Interviewer: A tryptophan with acidic neighbours marks the site on our target, a 4'-phosphopantetheinyl transferase superfamily protein from Chitinophaga.

The target sequence is: MIGNDVVDLQLAAVESNWRRKGYLHKIFSPEEQLLIGQATDPDRMVWLLWSAKEAAYKIIHRDTRQRIYAPLQYRVQLSGADAGMVQYQDRQYPFRTVVTGSCLHTIAVALADWWPQVVYCQQPGEELLKDEAGVPFIRDKAGGEVWPASVSHHGHYRETVSLKT

The starting design, an 87-residue minibinder, is: NHRYDESRASAAARELAARLFREIAAALDAGDDERLNELLKELDRSEAGPEAVVVIYHRLDDEQRSRLRRAAFIYDFRRLLFALARA

Predicted starting complex, target first:
Amino acid sequence: MIGNDVVDLQLAAVESNWRRKGYLHKIFSPEEQLLIGQATDPDRMVWLLWSAKEAAYKIIHRDTRQRIYAPLQYRVQLSGADAGMVQYQDRQYPFRTVVTGSCLHTIAVALADWWPQVVYCQQPGEELLKDEAGVPFIRDKAGGEVWPASVSHHGHYRETVSLKT
Amino acid sequence: NHRYDESRASAAARELAARLFREIAAALDAGDDERLNELLKELDRSEAGPEAVVVIYHRLDDEQRSRLRRAAFIYDFRRLLFALARA
Repeated sequence: MIGNDVVDLQLAAVESNWRRKGYLHKIFSPEEQLLIGQATDPDRMVWLLWSAKEAAYKIIHRDTRQRIYAPLQYRVQLSGADAGMVQYQDRQYPFRTVVTGSCLHTIAVALADWWPQVVYCQQPGEELLKDEAGVPFIRDKAGGEVWPASVSHHGHYRETVSLKT
Repeated sequence: NHRYDESRASAAARELAARLFREIAAALDAGDDERLNELLKELDRSEAGPEAVVVIYHRLDDEQRSRLRRAAFIYDFRRLLFALARA
């Protein structure tokens, strides 16, 4: 129902050589490679597109229990500089990206109507737990209520989000 | 809908995966990028490495799998990345 991905842009810039010939075509479609080539900041576009695919994949993994990663099947379409849709088969997953300093953080939801219910999971009295499949969820210690969650960590950044309905 | 079956991996890949799984999982959990890079280099140098990384991947949890996919892309482990990206 919700997925996220963080990229430490400073770390990625030091360690990634995504410009190496033949590298991008395993992850990105021709249309996505064109978006990267035309971007004012191609490095940021690479990681925006990557993180959108990753965020949507986490939703799909929970829905289907499939663990096979197939990034070319996730097609990213921008509706603005930092937002859009990920198309997978007959499904669409809205996403939003925020960059704060060197932290690029993308969140995807299964339905656009759920955006007001997205919450960062750092409230006192909540536990971050994993189910038997290794999928994170938040539990309220007092009431025992549970909510779907997603966690991502890269370099200096770790972000947890939940969907509280 | 593809389902992964470890029994189809070669004996060499299963042995390599078993040998490295705990250290890779620990490096992923700790965010120890230097150690993770060393372990992925060991996989990348092995003939059985691409198949072994798929065995490891399917044993990991959601957060660990996400980190492994990113590391294979960021650190330019092409043989490992292609194995993980296979549909």

How do they meet?

Designer: The binder's fourth helix lies across that tryptophan, target W50. Every structure and ranking here is computed, with no affinity measured.

Interviewer: Binder D61, just before that helix, pairs with target K130, while binder R65, within it, hydrogen-bonds to target H61. What does D61T+R65Q do?

Designer: Predicted binding is far weaker, with no reliable placement of the binder. Losing the salt bridge may matter, but this variant cannot separate the mutations.

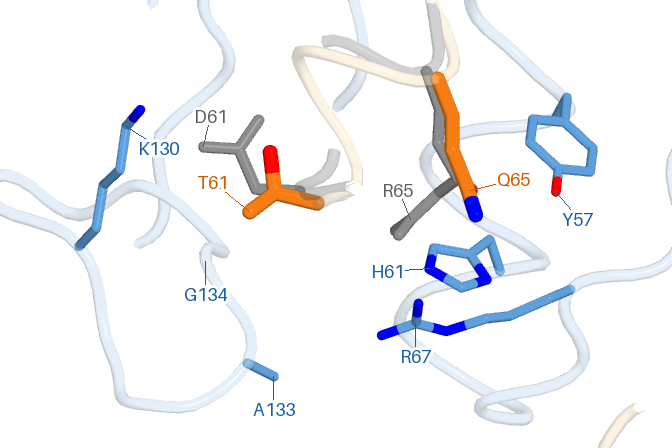
D61T+R65Q near target H61, R67 and K130, with old side chains gray, new ones orange and target residues blue. Each close-up shows one of several predicted models, with close polar atoms joined by dashes; the discussion ignores those that don't recur across predictions.

Interviewer: And H2Y+H58F? Binder H2, in a loop, grazes target Q66, and binder H58, in the third helix, rests against target R67.

Designer: It ranks about level with the start, which stays the running best. The tyrosine reaches target R65 and the phenylalanine still meets target R67, suggesting either ring serves at 58.

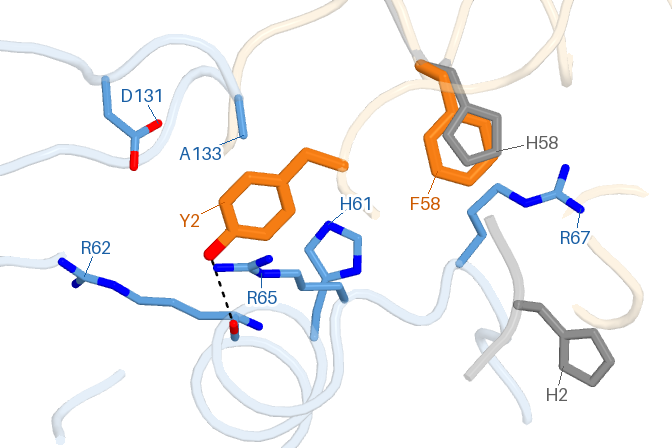
H2Y+H58F near target R65 and R67, with the old binder overlaid on the new pose.

Interviewer: Binder Y57 only skims the target, while binder D62 touches target P136 and bonds backbone to backbone with target G134. How does Y57V+D62Y fare?

Designer: It ranks lower. The valine makes no lasting contact, and the new tyrosine lies against target K58, H61, V135 and P136 without the G134 bond. Its bulk may shift the fourth helix, though either mutation could be responsible.

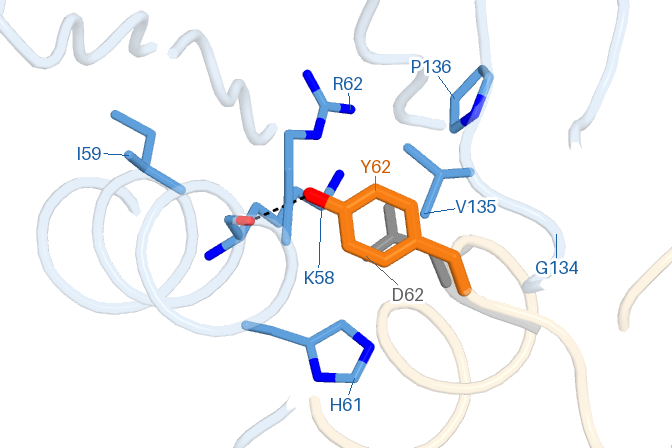
D62Y among target K58, H61, V135 and P136.

Interviewer: What about D76Y, replacing a loop aspartate that pairs with target R20 and touches Y23?

Designer: It is predicted to be harmless, but is not kept. The tyrosine contacts and hydrogen-bonds to both residues, perhaps compensating for the salt bridge.

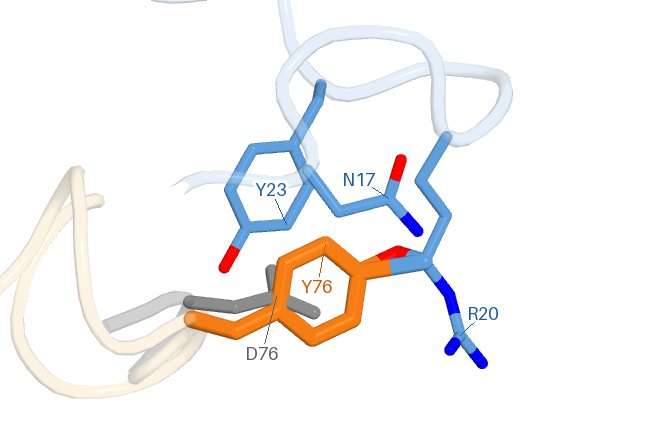
D76Y beside target N17, R20 and Y23.

Interviewer: Binder R70, in the fourth helix, pairs with target D5 and lies against W50 and H154. What happens with R70S?

Designer: The variant ranks far lower and has no dependable bound structure. Serine probably lacks both the reach and the charge to engage target D5.

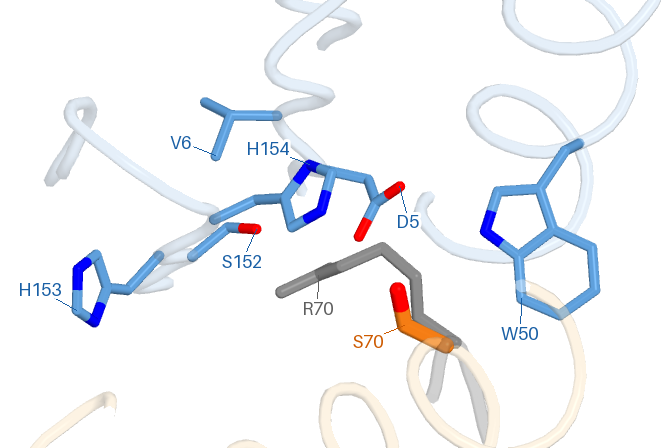
R70S overlaid on the earlier pose, near target D5, W50 and H154.

Interviewer: And D61W alone, at the aspartate touching target K130 and G134?

Designer: It is predicted to be very harmful, leaving the binder's position uncertain. A bulky neutral ring cannot form the salt bridge and may crowd this loop.

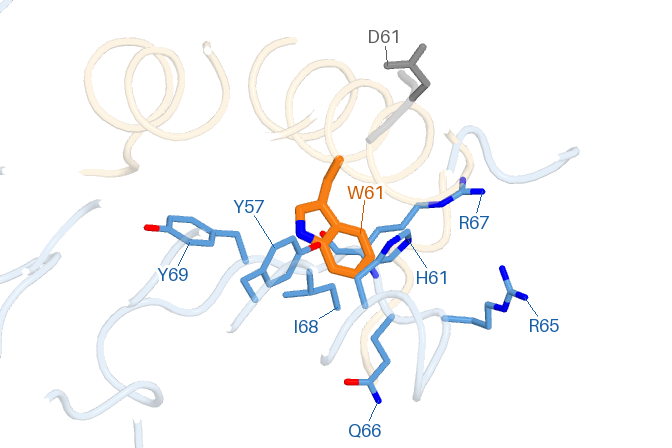
D61W overlaid on the earlier pose, near target Y57, H61 and R67.

Interviewer: Binder A85, in the fifth helix, just brushes target Y69, A70 and P71. What comes of A85F?

Designer: Predicted binding is stronger, making this the running best. The ring settles against target I27, W50, Y69 and P71, although binder L81 loses touch with target I27. Phenylalanine likely covers a hydrophobic patch that alanine leaves exposed.

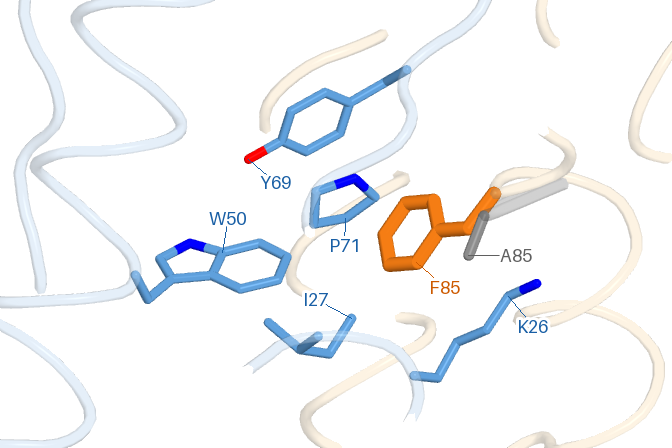
A85F beside target I27, W50, Y69 and P71.

Interviewer: N1W+F85R changes that ring and the binder's first residue, which has no consistent partner. Where does it rank?

Designer: Lower. The tryptophan reaches target H61, R65, R67 and A133. The arginine bonds to target K26's backbone but keeps only P71 from the patch, so lost hydrophobic packing is a plausible cause.

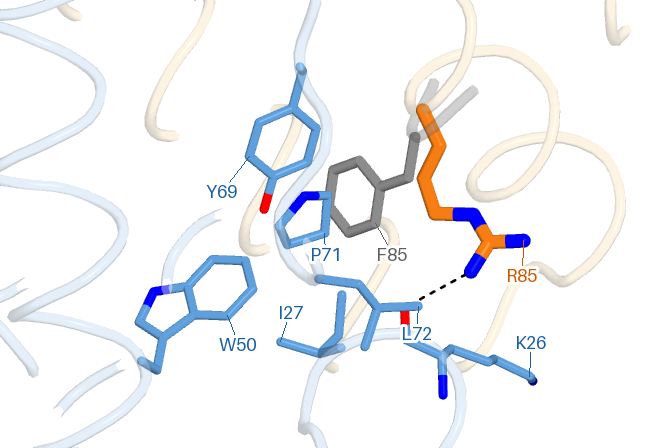
F85R near target K26, I27 and P71.

Interviewer: What does D61Y do to the binder's pairing with target K130?

Designer: Predicted binding is much weaker, and no trustworthy complex emerges. Tyrosine, like threonine and tryptophan, removes the negative charge, suggesting this loop needs its small acid.

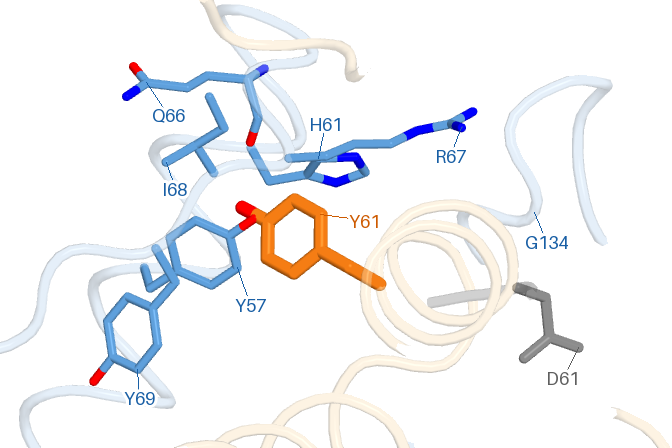
D61Y overlaid on the earlier pose, near target H61, R67 and G134.

Interviewer: Binder H58 contacts target R67, and binder F85 covers the hydrophobic patch. How about H58Y+F85Y?

Designer: The pair is predicted to be harmful. Binder Y58 keeps the packing without the backbone hydrogen bond, while binder Y85 loses target I27 and W50. A hydroxyl may suit that nonpolar surface poorly, but neither mutation appears alone.

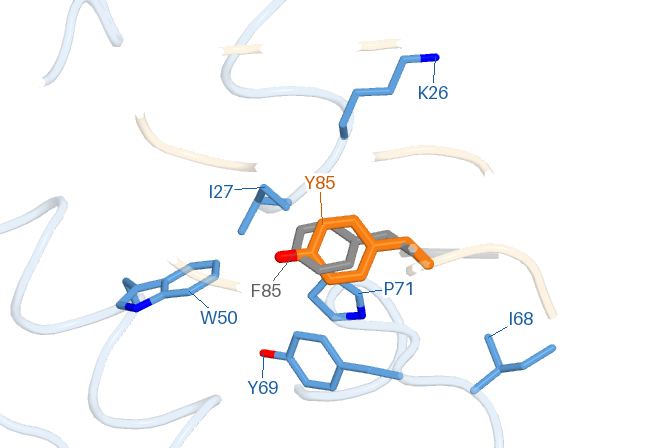
F85Y near target I27, W50, Y69 and P71.

Interviewer: And R78K+F85A, changing the same ring and a fifth-helix arginine with no stable contact?

Designer: It ranks far lower, with no convincing binding position. Removing the ring probably costs something, yet the starting design docks with alanine there. The lysine may therefore contribute, for reasons the contacts don't reveal.

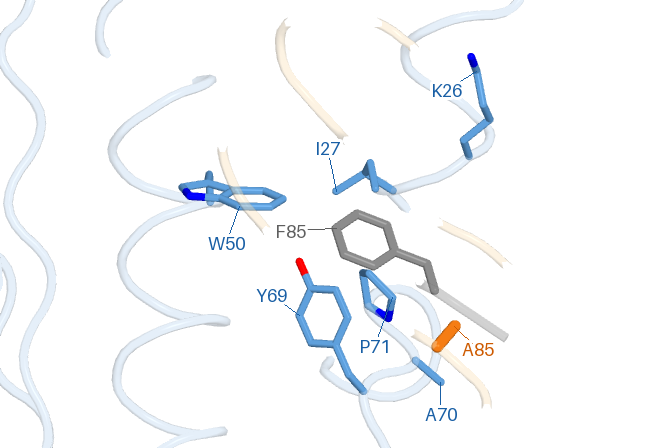
F85A beside target I27, W50, Y69 and P71.

Interviewer: Binder D62 meets target G134 and P136, and binder F82, in the fifth helix, leans on target K26. What does D62E+F82D give?

Designer: Stronger predicted binding, so both mutations carry forward. The glutamate touches target H61, the new aspartate forms a salt bridge with target K26, and binder E63 gains one with target K130. Better charge matching is a likely reason, with neither mutation isolated.

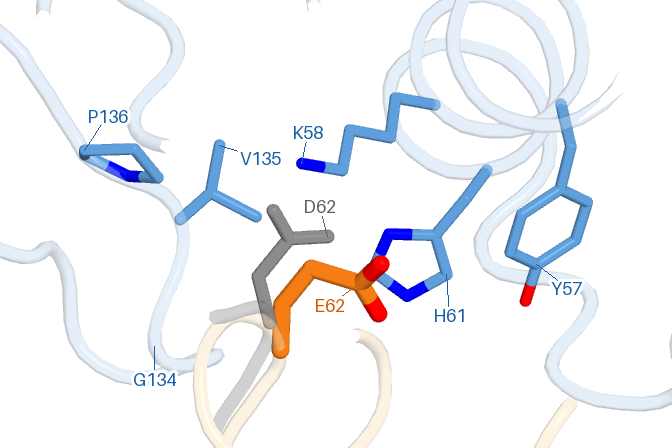
D62E near target H61, G134 and P136.

Interviewer: Binder I74 sits against target E15, S16 and W47, and binder D76 pairs with target R20. What about I74T+D76E?

Designer: Predicted binding is essentially unchanged, and the running best stands. Threonine loses target W47, while glutamate trades the salt bridge for bonds to the backbone of target N17 and W18. Gains and losses may cancel.

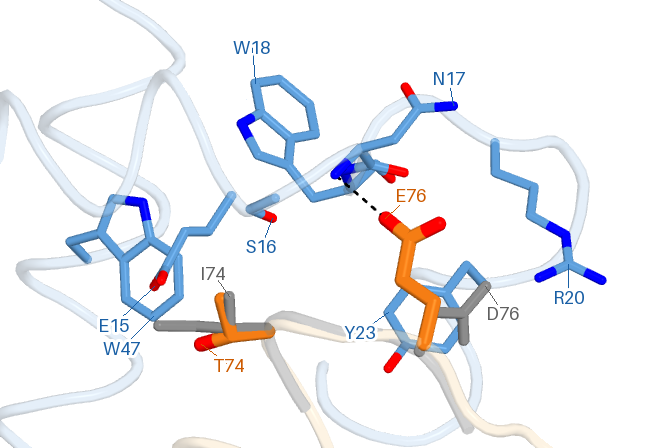
I74T+D76E near target E15, N17, R20 and W47.

Interviewer: And E62H, where the glutamate touches target H61?

Designer: It ranks about the same and is not retained. Histidine hydrogen-bonds to target H61 and contacts K58 and V135, so a negative charge seems optional here.

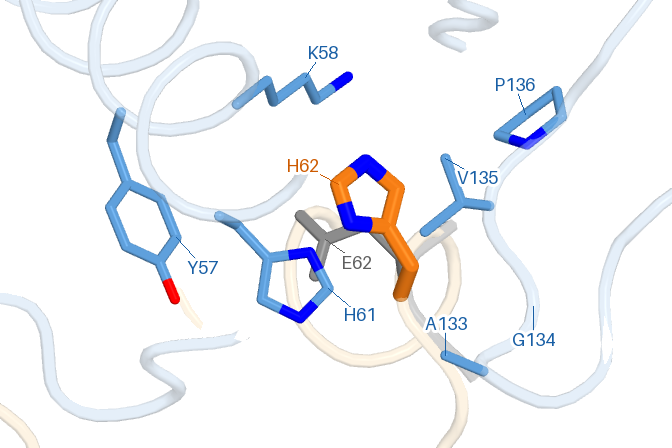
E62H beside target K58, H61 and V135.

Interviewer: Binder Y57 and R65 both touch target R67, and the latter also bonds to target H61. How does Y57R+R65H compare?

Designer: It is predicted to be harmless, leaving the running best in place. Both replacements still lie against target R67, while nearby hydrogen bonds and salt bridges rearrange. This edge appears adaptable.

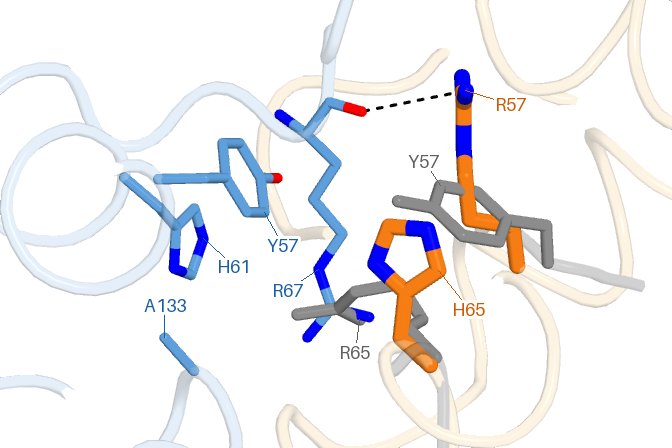
Y57R+R65H near target H61 and R67.

Interviewer: What of R70D, at the arginine paired with target D5?

Designer: Predicted binding is far weaker, without a credible docked arrangement. Aspartate is short, like serine, and would probably also repel target D5 and E54.

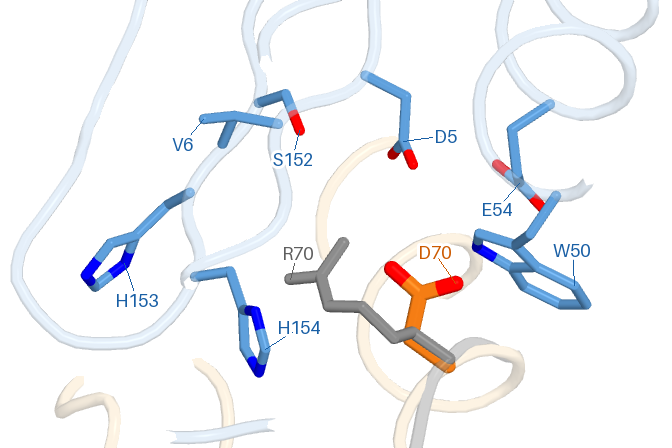
R70D overlaid on the earlier pose, near target D5, W50 and E54.

Interviewer: R70K+R78D changes that arginine along with binder R78, which now touches target K21 and G22 and sits near the positive R20. What follows?

Designer: It ranks higher and becomes the running best. Lysine preserves the salt bridge to target D5 and bonds to V6's backbone, while aspartate pairs with target K26. Exchanging repulsion for attraction at 78 may explain the gain, though the mutations come together.

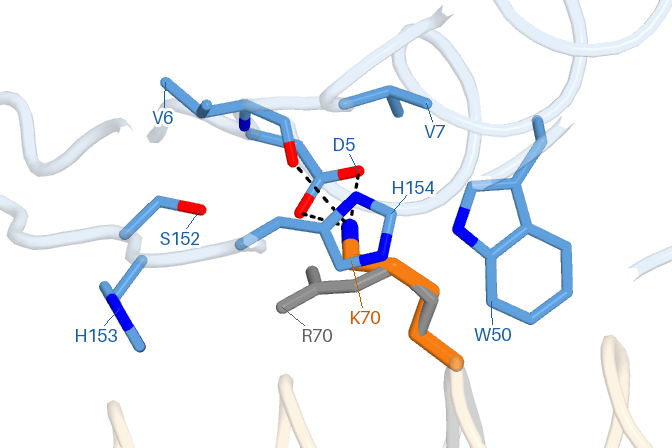
R70K beside target D5, V6 and H154.

Interviewer: Binder D33, in the second helix, lies near the like-charged target E15, and binder R86 grazes target I68. And D33K+R86F?

Designer: It ranks lower, even though the lysine pairs with target E15 and the phenylalanine meets target K26. Elsewhere, binder E62 loses its salt bridge to target R62, and binder D61 its packing against target K130. Those losses may outweigh the local gains.

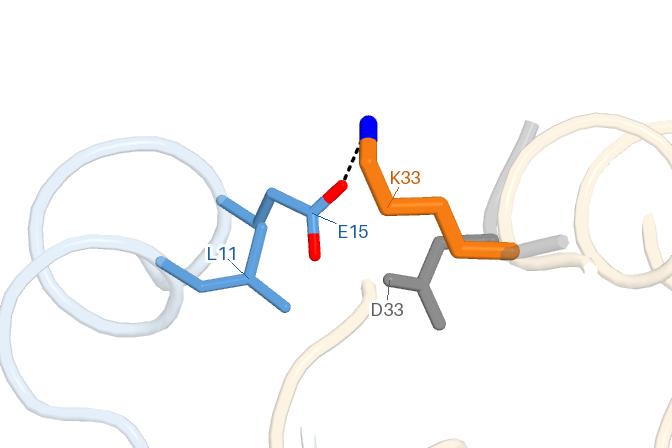
D33K beside target L11 and E15.

Interviewer: Which design ranks highest overall?

Designer: The one carrying D62E+R70K+R78D+F82D+A85F. Its interface is confidently modelled, and its predicted binding is far stronger than the start's.

Its sequence is: NHRYDESRASAAARELAARLFREIAAALDAGDDERLNELLKELDRSEAGPEAVVVIYHRLDEEQRSRLRKAAFIYDFDRLLDALFRA

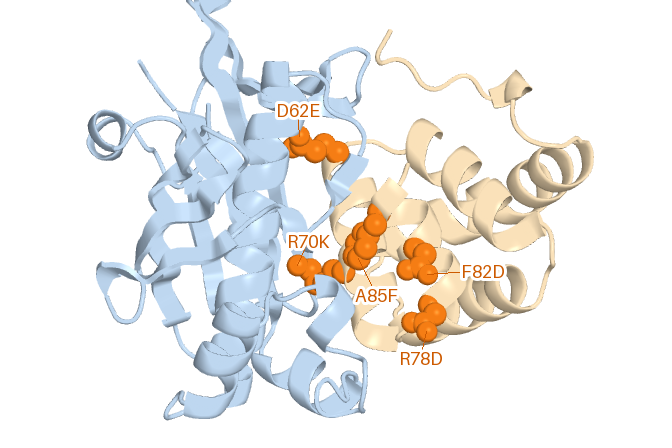
The final complex, with the target pale blue, the binder pale orange and side chains differing from the start as orange spheres.

Interviewer: What does this target want from a binder?

Designer: The predictions favor aspartate at binder position 61 for target K130, a long positive side chain at 70 for target D5, and phenylalanine at 85 for the patch around target I27, Y69 and P71. They also favor acids at 78 and 82 facing target K26, although each arrives with another mutation.

Binder R69 and F73 lie against target W50, with R69 also pairing with target E54. They look central, but no variant changes them. Binder positions 62, 74 and 76 accept some alternatives.

The predictions argue against neutral replacements at 61, short or acidic side chains at 70 and, less directly, small or polar ones at 85. They also suggest weighing any new salt bridge against the contacts lost elsewhere.